# A nanobody against an anti-anti-sigma regulatory factor

The target, an anti-anti-sigma regulatory factor from Pseudomonadota: MSSVIVDEQGSEVIISINGRFDFNILQEFRDAYSSLESSSKAFVVDLGKTEYIDSSALGMLLNMKNHLGSDDQGIEIRNCQPNLKKIFSIAHFDKKFLFK

The starting binder, a nanobody: QVQLQESGGGLVAAGGSLRLSCAASGNTFSILMTGWYRQAPGKERELVASIFGNGATDYADSVKGRFTISRDNAKNTVYLAMASLKPEDTAVYYCAALALVPIGGSSNSYDAKEYWGQGTQVTVSS

Computed backbone of the complex, before any changes:
């Protein structure tokens, strides 16, 4: 079972994805960053408990970046496991997102 | 395993248009991203356009507004429509797919692999 957990602390919003980052969480993920106050927040996507991504996950991250109007590397992807990091590297996401 | 076949390259006058095709076969459901790359003489290969499973697209700044990537899922084919071509667009264009590949005999583990086409030459005359 996949879950999206949102933790808002001041001006930072941490979106944690547990399990599968796939099309089943599309609406929940979109809702996490599309609030009325989102333009004043720093966003982090925490993938530390993310075990799998599908083809929609890469596009969902790009849609998030476009929605927020974020500069390259303005959205942080945190705690990405090595197998997922390889996928992101091949997709050239290291130029669009800040990986920590 | 994924196989990619490009077509549609050729010689075109500056200001002209071409459409490249990338036909995919094999385990196409494993594809996470398809990209068009190009390599001009003396330059490194660069990603110019990409399309993802949900239909999202991305473009290099040098081609934005002139190139359009699209996909026909029924034909398992990704296209690159190139308009307003310039001599600087002259290059070998490659299609590549990022796909998940099972590791070992278990269905629970995957690795990422890139599959490449053979390339197709685009030459833009001044």
């Amino acid at each position: 079972m996949s879950s999206v957990i949102v933790d808002e602390q001041g001006s930072e919003v941490i979106i944690s994805i547990n399990g599968r980052f796939d099309f089943n969480i599309l609406q929940e993920f979109r809702d996490a960053y599309s609030s009325l106050e989102s333009s004043s927040k720093a966003f982090v996507v925490d993938l530390g408990k993310t075990e799998y991504i599908d083809s929609s996950a890469l596009g969902m991250l790009l849609n998030m970046k476009n929605h927020l109007g974020s500069d390259d590397q303005g959205i942080e992807i945190r705690n990405c496991q090595p197998n997922l990091k390889k996928i992101f590297s091949i997709a050239h996401f290291d130029k669009k997102f800040l990986f920590k | 395993q994924v196989q990619l076949q490009e077509s549609g390259g050729g010689l075109v006058a500056a200001g002209g248009s071409l459409r490249l095709s990338c036909a995919a076969s094999g385990n196409t459901f494993s594809i996470l991203m398809t990209g068009w790359y190009r390599q001009a003489p003396g330059k490194e290969r660069e990603l110019v356009a990409s399309i993802f499973g949900n239909g999202a697209t991305d473009y290099a700044d040098s081609v934005k507004g002139r190139f359009t990537i699209s996909r026909d899922n029924a034909k398992n084919t990704v296209y690159l429509a190139m308009a307003s071509l310039k001599p600087e667009d002259t290059a070998v264009y490659y299609c590549a797919a990022l796909a998940l590949v099972p590791i070992g005999g278990s269905s629970n583990s995957y690795d990422a692999k890139e599959y490449w086409g053979q390339g197709t030459q685009v030459t833009v005359s001044s």

Numbering is sequential along each chain, without an antibody scheme. The binder's CDR2 lies against target residues S55 to L62, and its CDR3 covers target Y52 and the helix carrying K86, I87, I90 and A91. All structures and binding effects here are computed, not measured. Each variant is built on and compared with the reference, the best design so far.

## CDR1 and CDR2 around target S55 and L62

We begin with three replacements: I to N at position 31, F to Y at 52 and A to E at 112. Binder I31 grazes target S55, F52 rests on target L58, L62 and F93, and A112 contacts target K86 and I87, with a backbone hydrogen bond to K86. The prediction flags a large affinity loss. No reliable pose emerges, and blame cannot be divided among the three.

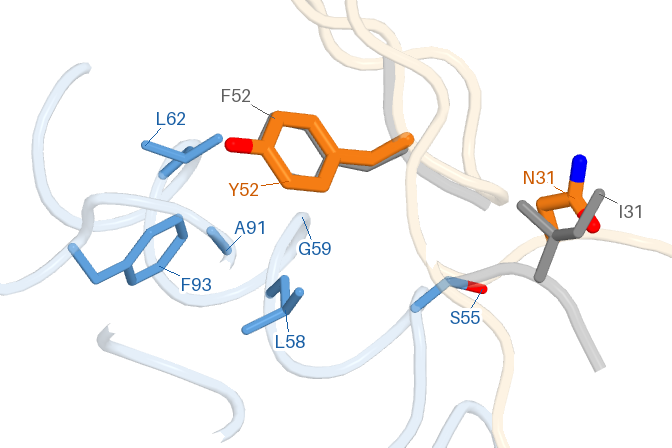
F to Y at 52 and I to N at 31 near target S55, L58, L62 and F93, with old side chains gray, new ones orange and target residues blue. The close-ups each come from a single predicted structure, whose polar contacts are dashed; the text goes by what most predictions agree on, which may be fewer bonds.

Next is G to N at position 53, where the glycine makes a backbone-to-backbone hydrogen bond with target S55. This variant is predicted to bind far more weakly than the reference. It has no dependable pose; such a close backbone approach may leave no room for a side chain.

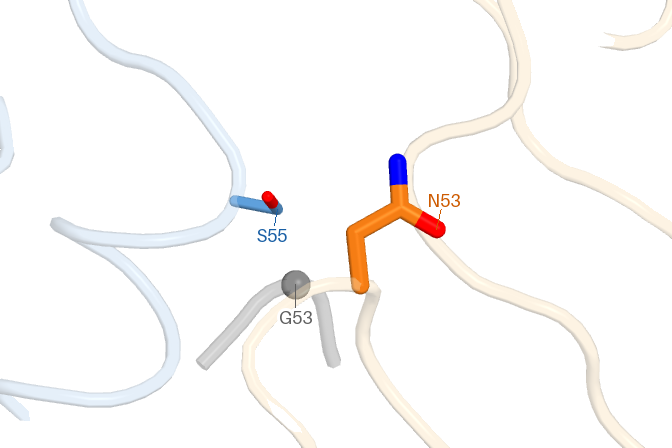
G to N at 53, beside target S55.

D to E at position 58 lengthens a side chain that lies against target K96 and forms a salt bridge with it. This presumably makes the binder inferior to the reference. Binder E58 keeps the bridge and reaches target L62, while A112 loses its packing on target K86. These contacts do not clearly explain the decline.

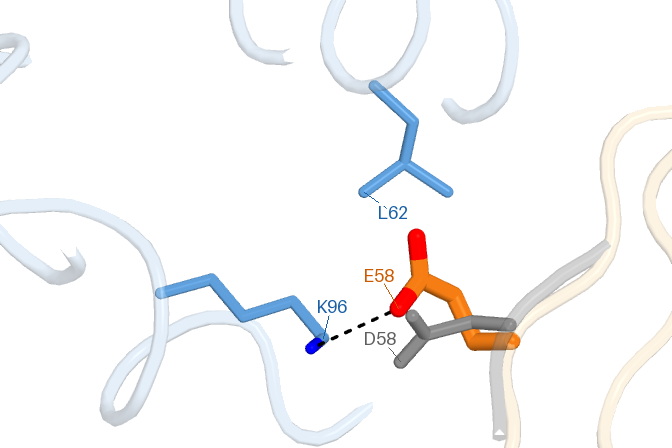
D to E at 58, with target L62 and K96.

## Target Y52, A91 and S55

Now take S to E at position 107 with Y to F at 110, both in CDR3. The serine has no steady contact, and the tyrosine leans on target Y52. The pair likely makes a tighter binder, and it becomes the reference. Binder F110 touches target Y52, N83, L84 and I87, although A112 leaves I87, and E107 has no steady partner in this model. Losing the hydroxyl may let the ring settle into a largely nonpolar patch, but neither replacement is tested alone.

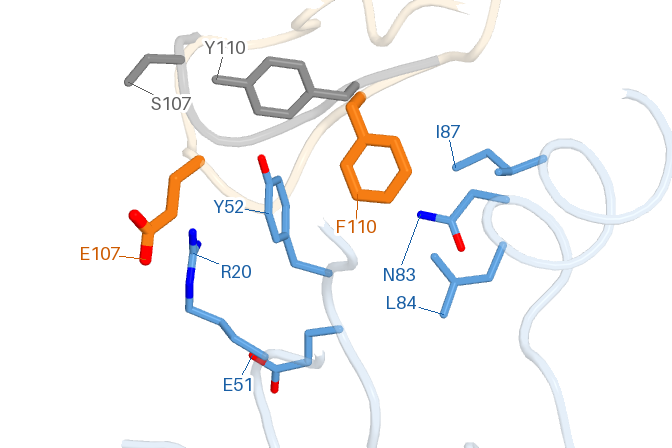
Y to F at 110 and S to E at 107, with target R20, Y52, N83, L84 and I87.

M to I at position 33 alters a CDR1 residue that rests on target A91. With it, predicted binding is greatly diminished. No trustworthy pose is found. Isoleucine branches near the backbone and may not fit where flexible methionine does.

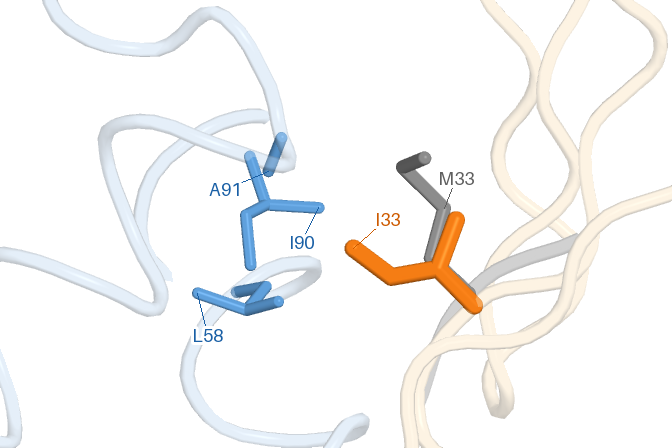
M to I at 33, near target L58, I90 and A91.

The next variant combines I to L at position 31 with G to N at 53, at the two binder residues that respectively brush and hydrogen-bond target S55. Its computed binding is much weaker than the reference's. The pose is again unresolved. The asparagine was damaging alone, so we learn little about the leucine.

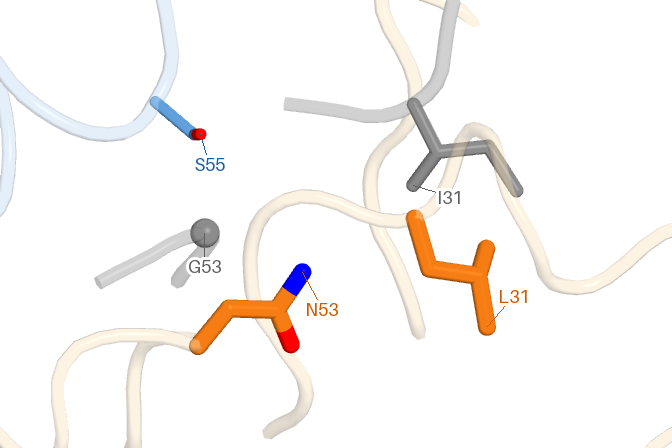
G to N at 53 and I to L at 31, beside target S55.

## The target's K86 helix and the S55 contact

F to A at position 110 comes with D to E at 111. The ring covers target Y52, N83, L84 and I87, and the aspartate forms a salt bridge with target K86. The model flags a large loss of affinity. Neither new residue holds a steady contact, and binder A112 regains target I87 but loses its backbone bond to K86. Losing both ring packing and a charge pair probably loosens this stretch of CDR3.

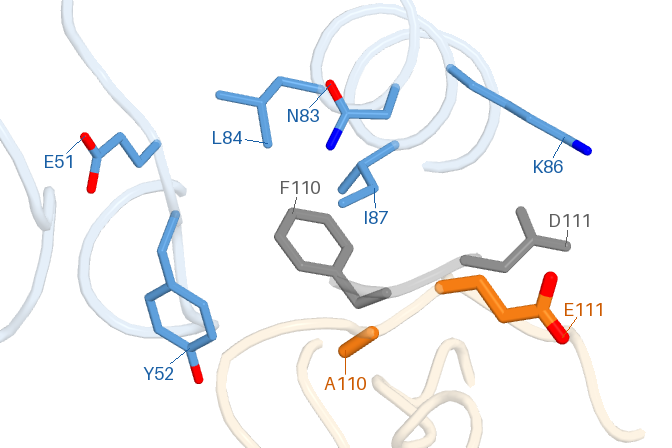
F to A at 110 and D to E at 111, with target Y52, N83, L84, K86 and I87.

G to H at position 53 returns to the glycine bonded to the backbone of target S55. This variant is expected to be a far weaker binder than the reference. As with asparagine, no credible pose results, suggesting that the site needs glycine's small size or backbone freedom.

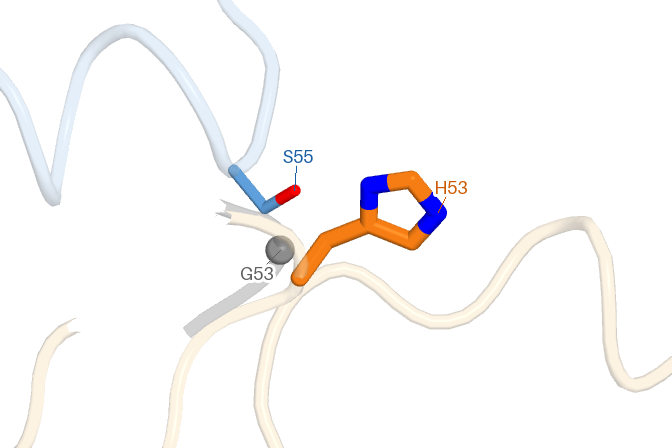
G to H at 53, beside target S55.

A to M at position 112 enlarges the residue whose backbone bonds to target K86. The resulting binder is predicted to be far inferior to the reference. It cannot be placed with confidence, perhaps because a long side chain pushes CDR3 off the helix.

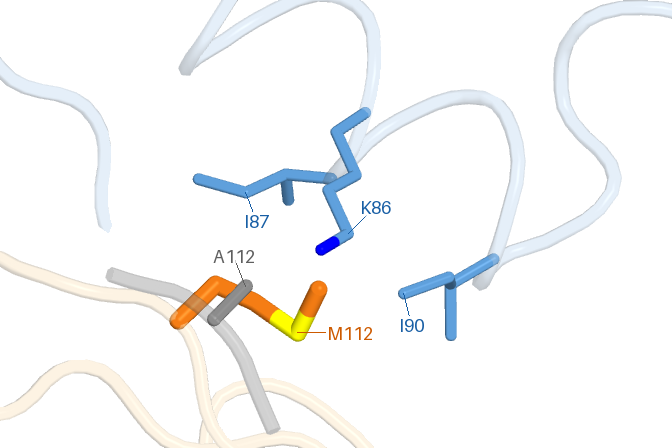
A to M at 112, with target K86, I87 and I90.

E to L at position 114 changes a CDR3 residue lying on target I90. It likely tightens binding, and this variant becomes the reference. Binder L114 still lies on I90, while F52 adds target G59 and A112 recovers target I87. Leucine plausibly suits an isoleucine neighbor better than a carboxylate does, since a charge is costly to shield from water.

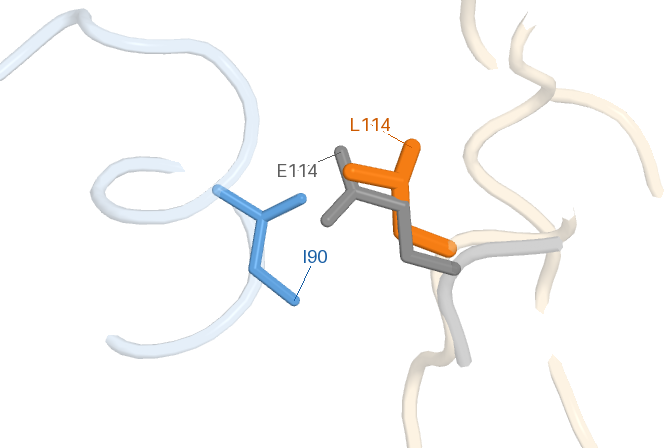
E to L at 114, against target I90.

F to W at position 110 puts a larger ring on target Y52, N83, L84 and I87. Binding appears diminished in the model. Binder W110 keeps all four contacts and adds a hydrogen bond to the backbone of target E51. However, two links present in the reference disappear: binder E107's salt bridge to target R20 and binder N108's hydrogen bond to E51. The extra bulk may displace its neighbors in the loop.

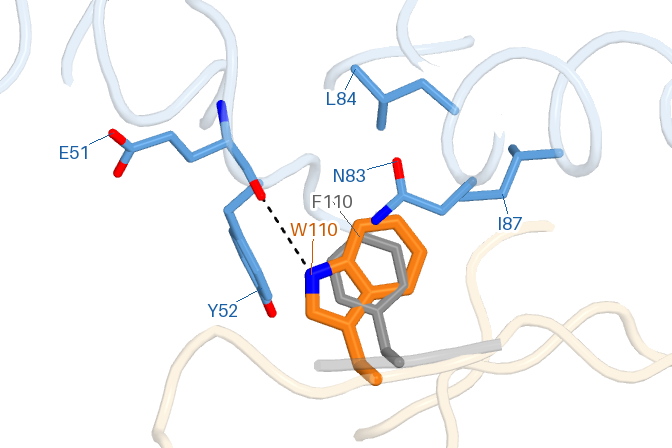
F to W at 110, with target E51, Y52, N83, L84 and I87.

A to E at position 112 now comes alone, where the alanine bonds to target K86 and touches I87. Predicted binding is far weaker than the reference's. Binder E112 lies against both residues, but its backbone bond is gone, as are D111's salt bridge to K86 and F110's contact with target N83. An acid beside a lysine looks attractive, yet the methionine result suggests that size is the shared problem.

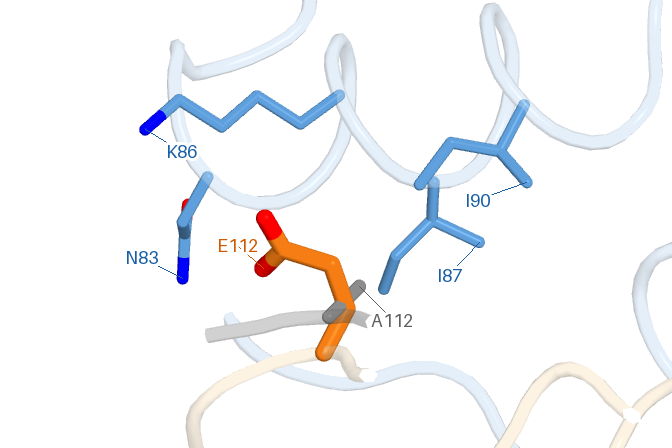
A to E at 112, with target N83, K86, I87 and I90.

## The target's Y52 loop and G59 helix

Three CDR3 replacements come together: L to R at position 100, N to T at 108 and S to D at 109. The leucine rests on target Y52, the asparagine hydrogen-bonds to target E51, and the serine has no steady partner. The prediction flags an affinity gain, and all three enter the reference. Binder R100 keeps the packing and adds hydrogen bonds to target Y52 and the backbone of I53. Binder T108 rests on E51, and D109 has no steady contact. Arginine's long stem and polar tip plausibly suit this loop, though its contribution is not isolated.

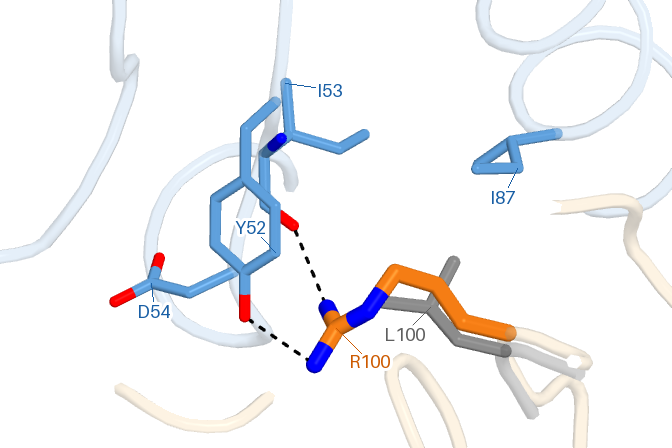
L to R at 100, with target Y52, I53, D54 and I87.

N to T at position 54 accompanies F to N at 110. The CDR2 asparagine sits on target S56 and G59, and the ring on target Y52, N83, L84 and I87. The variant is predicted to bind more weakly than the reference. Binder T54 keeps both contacts, whereas N110 only grazes target Y52 and N83, making the missing ring the likelier cause.

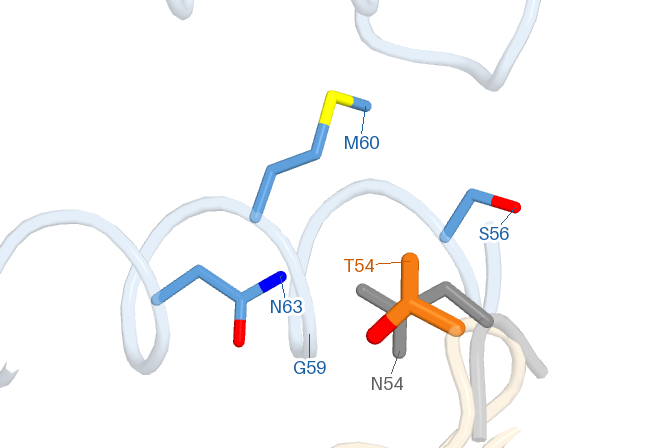
N to T at 54, with target S56, G59, M60 and N63.

F to I at position 110 exchanges the ring on that same patch for a branched nonpolar chain. This presumably leaves the binder inferior to the reference. Binder I110 finds no steady contact, and A112 loses its packing on target K86. Hydrophobicity alone seems insufficient without the ring's reach and flat shape.

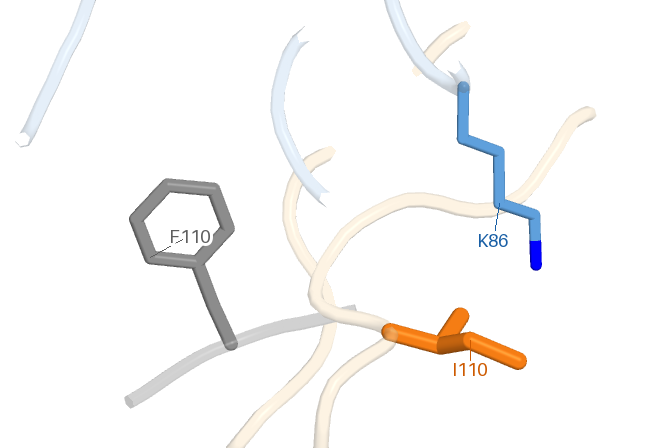
F to I at 110 near target K86, with the old binder laid onto the new pose.

N to A at position 54 trims the side chain on target S56 and G59. Binding is likely neither tighter nor looser, and the reference stays. Binder A54 keeps both contacts and adds a backbone hydrogen bond to target N63, while binder A56 gains target L62 and F52 loses G59. The amide appears dispensable.

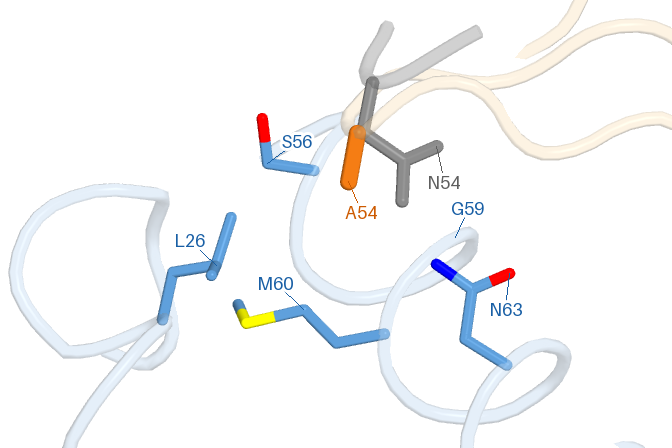
N to A at 54, with target S56, G59, M60 and N63.

## The interface as a whole

The best design carries R100, E107, T108, D109, F110 and L114, all in CDR3. It has a confidently modelled interface and is predicted to bind far better than the start.

Its sequence: QVQLQESGGGLVAAGGSLRLSCAASGNTFSILMTGWYRQAPGKERELVASIFGNGATDYADSVKGRFTISRDNAKNTVYLAMASLKPEDTAVYYCAALARVPIGGSETDFDAKLYWGQGTQVTVSS

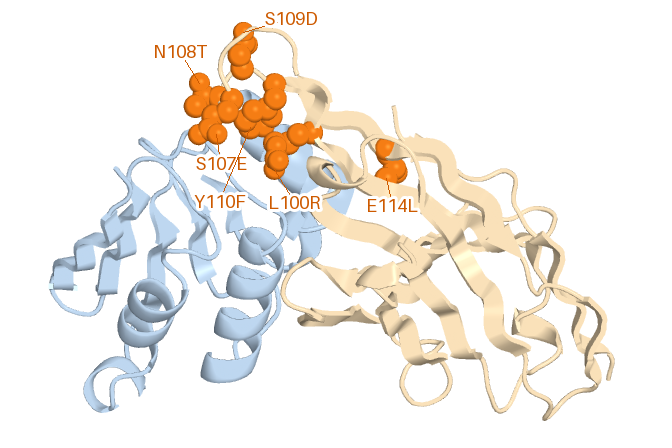
The final complex, with the target pale blue, the binder pale orange and side chains that differ from the start as orange spheres.

The predictions favor nonpolar cover for the target's I87 and I90 helix. At binder position 110, phenylalanine is preferred to tryptophan or isoleucine, and at 114 leucine is preferred to glutamate. Methionine at 33 suits target A91, and the retained F52 covers target L58, L62 and F93.

Around these contacts, the favored design pairs binder D58, E107 and D111 with target K96, R20 and K86, respectively, and binder R100 hydrogen-bonds to the target's Y52 loop. Binder position 54 tolerates alanine.

The models argue against lengthening D58, branching position 33 or removing the ring at 110. Above all, they favor keeping binder G53 and A112 small, since the binder's backbone bonds directly to the target at both positions and every larger side chain tried there is predicted to weaken binding sharply.